Nanobody design against a bacterial OmpR/PhoB-type domain

A binder at this site had to satisfy mixed chemistry: the backbone hydrogen-bonding groups of a strand edge, hydrophobic side chains beside them, charged residues close by and a mostly polar C-terminal tail. The target was a bacterial OmpR/PhoB-type domain-containing protein, possibly a single domain of it, and the binder was a nanobody (VHH). All structures and effects on binding were computed, not measured.

Target sequence: MNGLVIDKGRHRVTLHGLELQLTMTEFGILTLLAEKQGWVFSRQQIIDAVRGYDFLVTPRAVDVQIFGLRKKLGDFGTMIETVRGMGYRFKSQEEGNDSL

Starting nanobody: QVQLQESGGGLVQPGGSLRLSCAASGRISSNASMSWFRQAPGKEREFVAVAYGGGGKPFYADSVQGRFTVSRDDAKNTVYLQMNSLKPEDTAVYYCAILQLINGITILLYWGQGTQVTVSA

The predicted pose of the binder on its target:
């Protein structure tokens, strides 16, 4: 169990065994994207999903959050893709997306 | 939503064996992985073993390699942990967890309530 580990129940994220210090907004974005890999979320959809964690809720604020999140994710930062004109997604896995 | 209940814990002498079970209530994805973690007093919760969704070889923490065997019964939504050659260092609360493994990313979705395993001389 190395790599990126997202613990939803304990609100904890580790990268290669080291705990990442994510804001609640960053954690919310990460979990939204990682749970529906391949799905493009518009900036507004991201705002709606993390509403209540941060008062700075604009489309440009989403871009800043994604930039910071990518940096914190290290080698996994590239898994968050910009889809120009549409929004952001986590890179899709091949067939067999998990959903619980 | 999904509830996990561990059983089979108890008190055992060094060198002994125990078999843990964890049944999931509710529906989980067929590709979900079922896993075991443990937490000793004063320590962080640590990975023990995982039985991957879709088959494949299980994966174990180095500390339990060769002594523990994880298995699953998909018809019963149940994961098992056979623990042999138990040592005092294995004393911990053992937790079942459902996780999703995608592109090298682990998402821990649900935790059980835990079952105590105590190995004492």
């Amino acid at each position: 169990m190395n790599g990126l580990v997202i613990d939803k129940g304990r609100h904890r994220v580790t990268l290669h065994g080291l705990e990442l210090q994510l804001t609640m907004t960053e954690f919310g974005i990460l979990t939204l994207l990682a749970e529906k890999q391949g799905w493009v979320f518009s900036r507004q959809q991201i705002i709606d999903a993390v509403r209540g964690y941060d008062f700075l809720v604009t489309p440009r604020a989403v871009d800043v959050q994604i930039f910071g999140l990518r940096k914190k994710l290290g080698d996994f930062g590239t898994m968050i893709e910009t889809v120009r004109g549409m929004g952001y997604r986590f890179k899709s896995q091949e067939e067999g997306n998990d959903s619980l | 939503q999904v509830q996990l209940q561990e059983s089979g814990g108890g008190l055992v002498q060094p060198g002994g064996s125990l078999r843990l079970s964890c049944a999931a209530s509710g529906r989980i994805s067929s590709n979900a992985s079922m896993s075991w973690f443990r937490q000793a007093p004063g320590k962080e919760r640590e990975f023990v073993a995982v039985a991957y969704g879709g088959g494949g070889k299980p994966f174990y923490a180095d500390s339990v390699q060769g002594r523990f065997t994880v298995s699953r019964d998909d018809a019963k939504n149940t994961v098992y942990l056979q623990m042999n050659s138990l040592k005092p260092e294995d004393t911990a609360v053992y937790y079942c967890a459902i996780l999703q493994l995608i592109n090298g990313i682990t998402i821990l979705l649900y935790w059980g309530q835990g079952t105590q395993v105590t190995v004492s001389a």

Residues are numbered sequentially along each chain, not by an antibody scheme. In the starting model, the binder's CDR3 ran along the target's N-terminal strand, with T106 and L108 making backbone hydrogen bonds to target L4, I6 and K8. Binder I105 lay against target L4, F76 and F90, and binder I107 against target I6, K8, A34 and E35. In the framework, E44 formed salt bridges with target R10 and R12, and W111 hydrogen-bonded to target D7. Each candidate carried one or more binder substitutions and was compared with the incumbent, the best design up to that point.

1. G104V, in CDR3, greatly reduced predicted binding. The glycine had only grazed target N2, G3, L4 and F76, yet with valine the nanobody could not be placed reliably on the target. Glycine tolerates backbone angles that a β-branched residue resists, so the loop may have needed it to turn, or there may have been no room for a side chain.

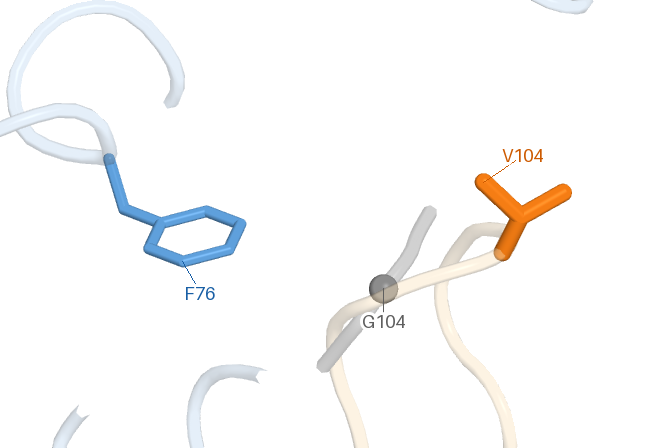
G104V beside target F76, with the old side chain in gray, the new one in orange and target residues in blue. In every panel, a dashed line is a polar contact in that particular model; the description keeps to bonds found in a majority of the models.

2. G104W was also predicted to bind far worse. The glycine's light contacts gave way to a complex with no dependable geometry. Since a compact aliphatic group and a large aromatic one fared alike, the position probably depended on glycine's flexibility or small size.

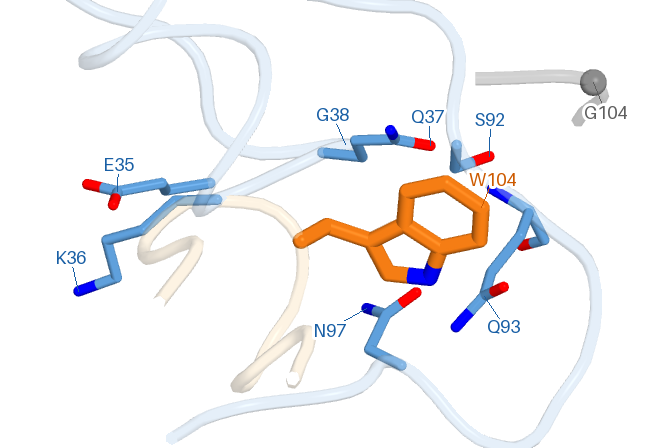
G104W overlaid on the earlier design's pose, with target E35, K36, Q37, G38, S92, Q93 and N97.

3. G53A/G56R, both in CDR2, improved predicted binding and became the incumbent. Neither position held a steady contact with the target before or after, so the contacts did not explain the gain. Replacing glycines can stiffen a loop, and arginine adds positive charge that might suit this target's acidic tail, but neither substitution was tested alone.

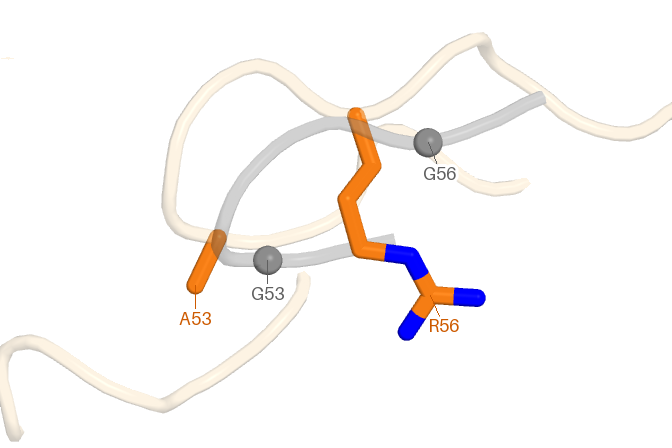
G53A and G56R, with no target residue near enough to be drawn.

4. T106S brought a large predicted loss. In CDR3, the threonine had rested against target M1 and V5 while its backbone paired with target L4 and I6; with serine, no reliable binding mode was found. Serine keeps the hydroxyl but lacks the methyl group, suggesting that threonine's branch supplied useful packing or held the backbone extended.

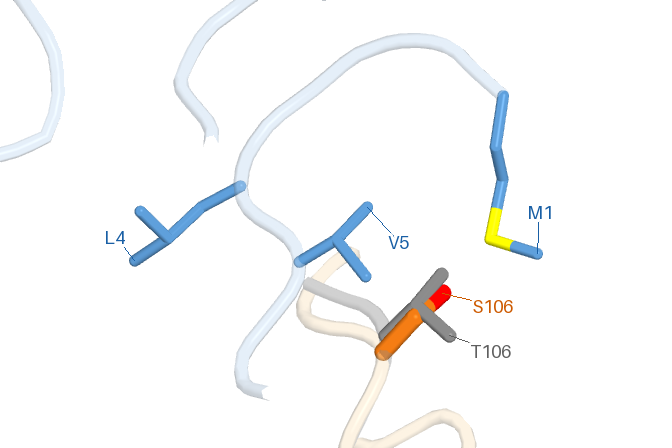
T106S with target M1, L4 and V5.

5. T106I was predicted to be deleterious, though less severely. Isoleucine retained the contacts with target M1 and V5 and the backbone bonds to L4 and I6, consistent with β-branching supporting the strand pairing. The unchanged contacts did not account for the loss, which may have reflected the extra bulk or the missing hydroxyl.

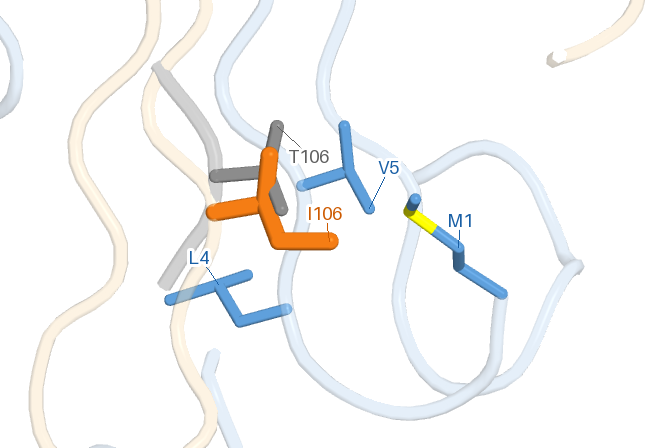
T106I with target M1, L4 and V5.

6. With T106N, predicted binding fell sharply. The threonine's strand pairing and side-chain contacts could no longer be modelled with confidence. Asparagine is polar but unbranched at the β-carbon and favors strands poorly. Across this position, only the β-branched residues preserved the arrangement, so shape appeared to matter more than polarity.

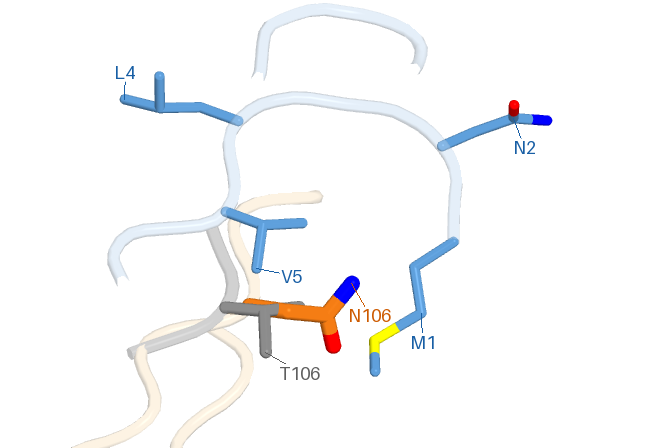
T106N with target M1, N2, L4 and V5.

7. N103E, in CDR3, was expected to hurt substantially. The incumbent's asparagine lay against target Q93, whereas glutamate only brushed Q93 and N97. Binder I102 picked up a contact with Q93, but the framework lost both the salt bridge from E44 to target R12 and the packing of R45 against target R10. A negative charge near the tail's E94, E95 and D98 may have been repelled, shifting the whole nanobody.

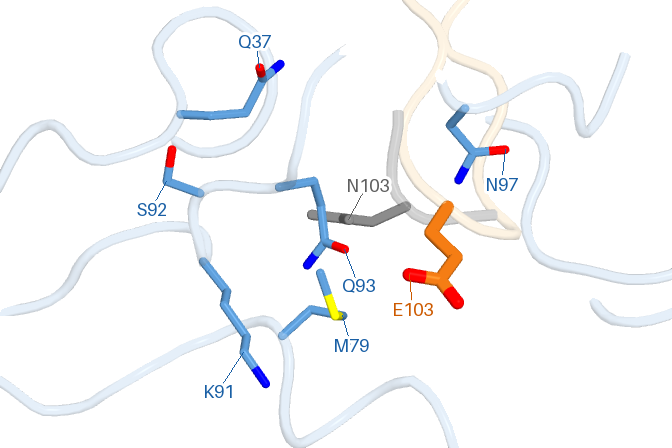
N103E with target Q37, M79, K91, S92, Q93 and N97.

8. I105L/L109F, both in CDR3, was predicted to bind much worse. I105 had nestled among target L4, F76 and F90, while L109 had made only glancing contact with target K8 and E35. The variant had no trustworthy placement. Disturbing the hydrophobic contact was a plausible cause, but this candidate could not separate the two substitutions.

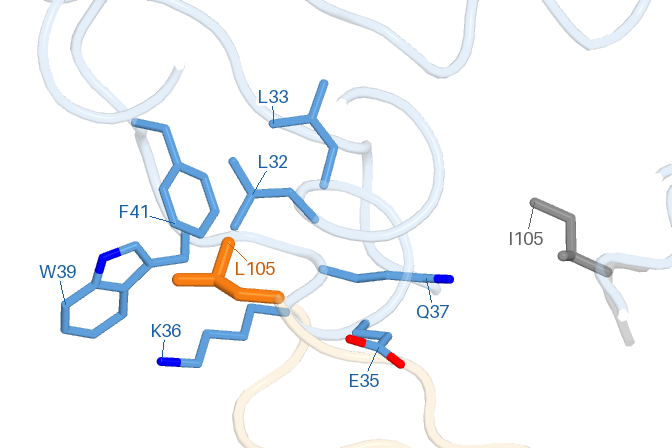
I105L overlaid on the earlier design's pose, with target L32, L33, E35, K36, Q37, W39 and F41.

9. I105A produced a large predicted loss, and the complex became uncertain. A methyl group cannot cover the surface that isoleucine had buried against target L4, F76 and F90, so the substitution probably removed a hydrophobic anchor.

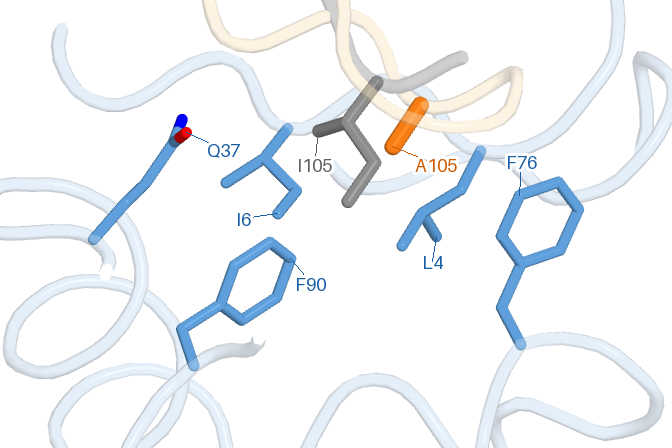
I105A with target L4, I6, Q37, F76 and F90.

10. I105L on its own was predicted to be strongly deleterious. Again no well-defined complex replaced the one in which isoleucine met target L4, F76 and F90, so L109F had not been needed for the earlier loss. Leucine matches isoleucine in size and hydrophobicity but branches one carbon farther out. The patch, or the adjoining strand, therefore seemed to require isoleucine's particular shape.

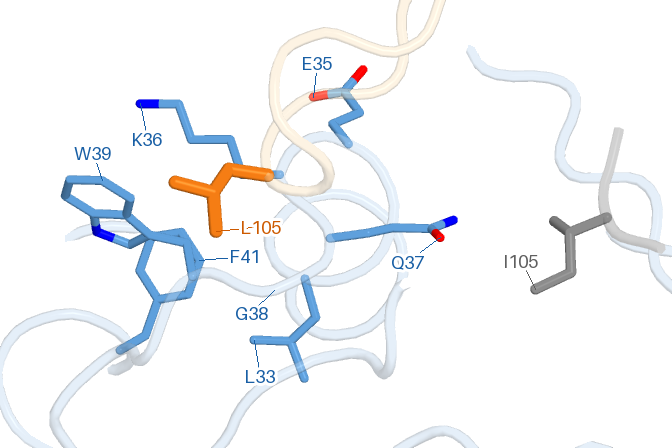
I105L overlaid on the earlier design's pose, with target L33, E35, K36, Q37, G38, W39 and F41.

11. L99V, near the base of CDR3, reduced predicted binding by a wide margin. This binder leucine had no steady target contact, yet the valine variant could not be docked with confidence. The contacts offered no explanation; the leucine may have supported the loop from within the nanobody.

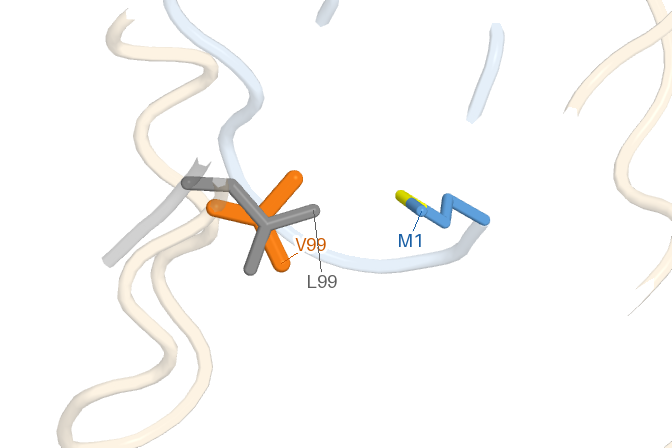
Binder L99V with target M1.

12. For I105Y, predicted binding was far worse. The isoleucine's fit against target L4, F76 and F90 gave way to an unreliable model. An aromatic ring might seem a natural partner for phenylalanines, but tyrosine is larger, flatter and polar at its tip. Together with alanine and leucine, it pointed to a narrow shape requirement.

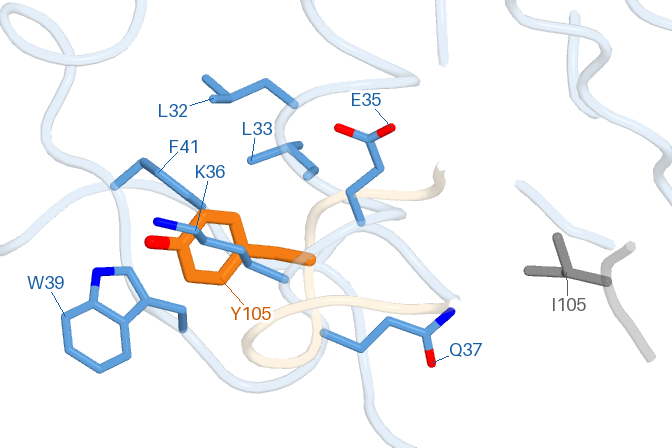
I105Y overlaid on the earlier design's pose, with target L32, L33, E35, K36, Q37, W39 and F41.

13. L109Y led to a large predicted loss. Although the leucine had only skimmed target K8 and E35, tyrosine left the nanobody without a settled position. Such faint contacts hardly explained the effect. The ring may have crowded the end of the paired strand or disturbed CDR3's own packing.

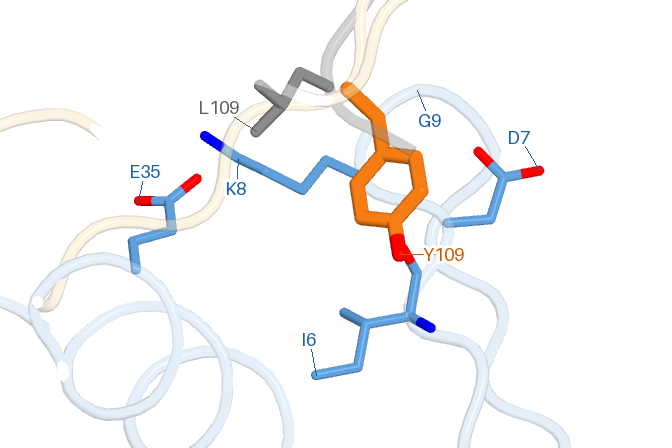
L109Y overlaid on the earlier design's pose, with target I6, D7, K8, G9 and E35.

14. N103F was predicted to be neutral, and the incumbent stayed. Phenylalanine traded the asparagine's packing against target Q93 for light contact with F76, Q93 and N97. Elsewhere, binder Q100 gained a hydrogen bond to target Q37, I102 reached target Q93 and I105 reached target M79, without net benefit. Tolerance of a ring suggested that glutamate's problem here had been charge rather than size.

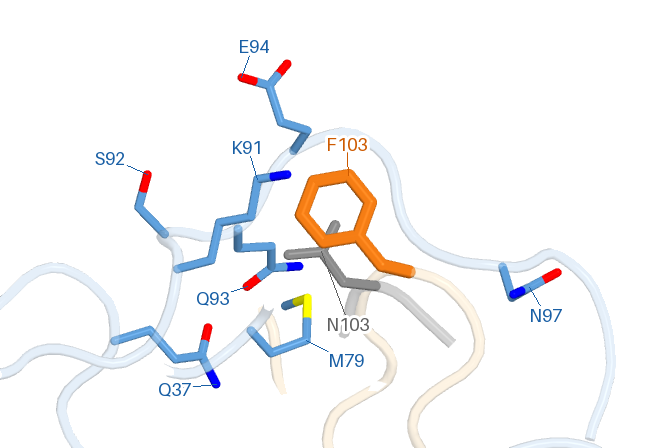
N103F with target Q37, M79, K91, S92, Q93, E94 and N97.

15. L108I, in CDR3, was predicted to be beneficial and joined G53A/G56R in the incumbent. In the preceding incumbent, leucine had contacted target D7 and made backbone hydrogen bonds to I6 and K8. Isoleucine kept these and also lay against target V5. Its β-branch likely favored the extended backbone while bringing nonpolar surface to the valine on the partner strand.

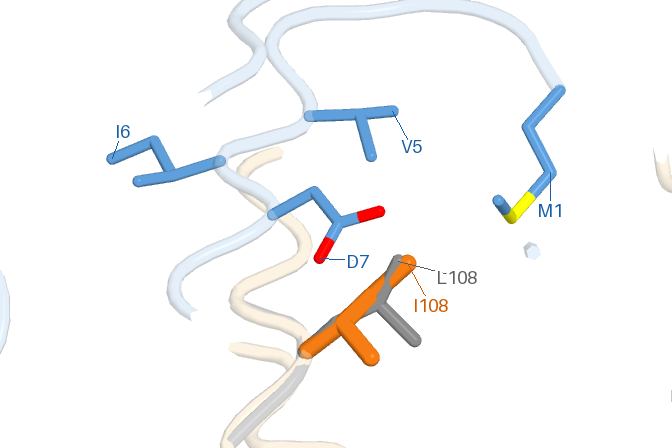
L108I with target M1, V5, I6 and D7.

16. I102R, in CDR3, gave a large predicted gain and was carried forward. Isoleucine had simply leaned on target Q37. Arginine kept that packing and added a backbone hydrogen bond to Q37 and a hydrogen bond to target S92. Elsewhere, binder Y52 met target S99, R56 hydrogen-bonded to the same serine, and binder Q100 bonded to the backbone of target A34. A long hydrogen-bond donor evidently suited this polar region, and its charge may have helped attract the acidic tail, although no salt bridge from it appeared.

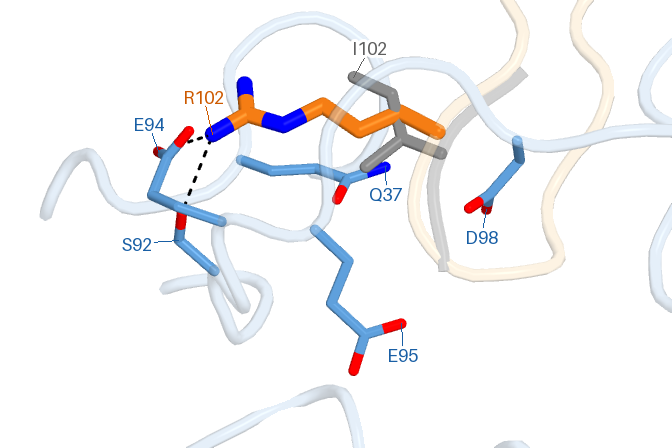
I102R with target Q37, S92, E94, E95 and D98.

The best design overall was G53A/G56R/I102R/L108I. It was predicted to bind far better than the starting nanobody, and its interface was modelled with confidence.

Final nanobody: QVQLQESGGGLVQPGGSLRLSCAASGRISSNASMSWFRQAPGKEREFVAVAYAGGRKPFYADSVQGRFTVSRDDAKNTVYLQMNSLKPEDTAVYYCAILQLRNGITIILYWGQGTQVTVSA

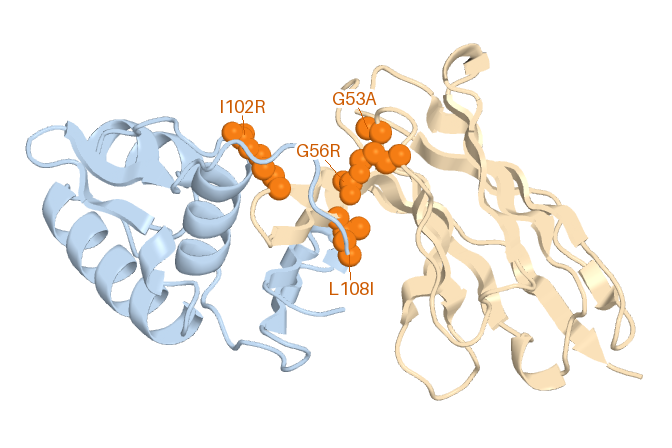
The whole final complex, with the target in pale blue, the binder in pale orange and side chains that differ from the start as orange spheres.

Overall, the predictions favored a CDR3 paired with the target's N-terminal strand through β-branched side chains. They preferred isoleucine at binder position 105 against target L4, F76 and F90, threonine at 106 opposite L4 to I6, and isoleucine at 108 against V5 and D7. Binder I107, E44 and W111 also remained in the interface, but were never varied.

Toward the target's tail, the predictions favored hydrogen-bond donors and positive charge, most clearly R102 beside target Q37 and S92. Binder R56 reached target D98 and S99 in the final model, though its contribution was never separated from that of A53. Position 103 accepted either asparagine or phenylalanine.

The predictions argued against an acidic residue at binder position 103, side chains in place of G104, smaller, bulkier or differently branched replacements for I105, and loss of the β-branch at 106. They also disfavored shortening L99 to valine or enlarging L109 to tyrosine, even though both leucines made little or no contact with the target.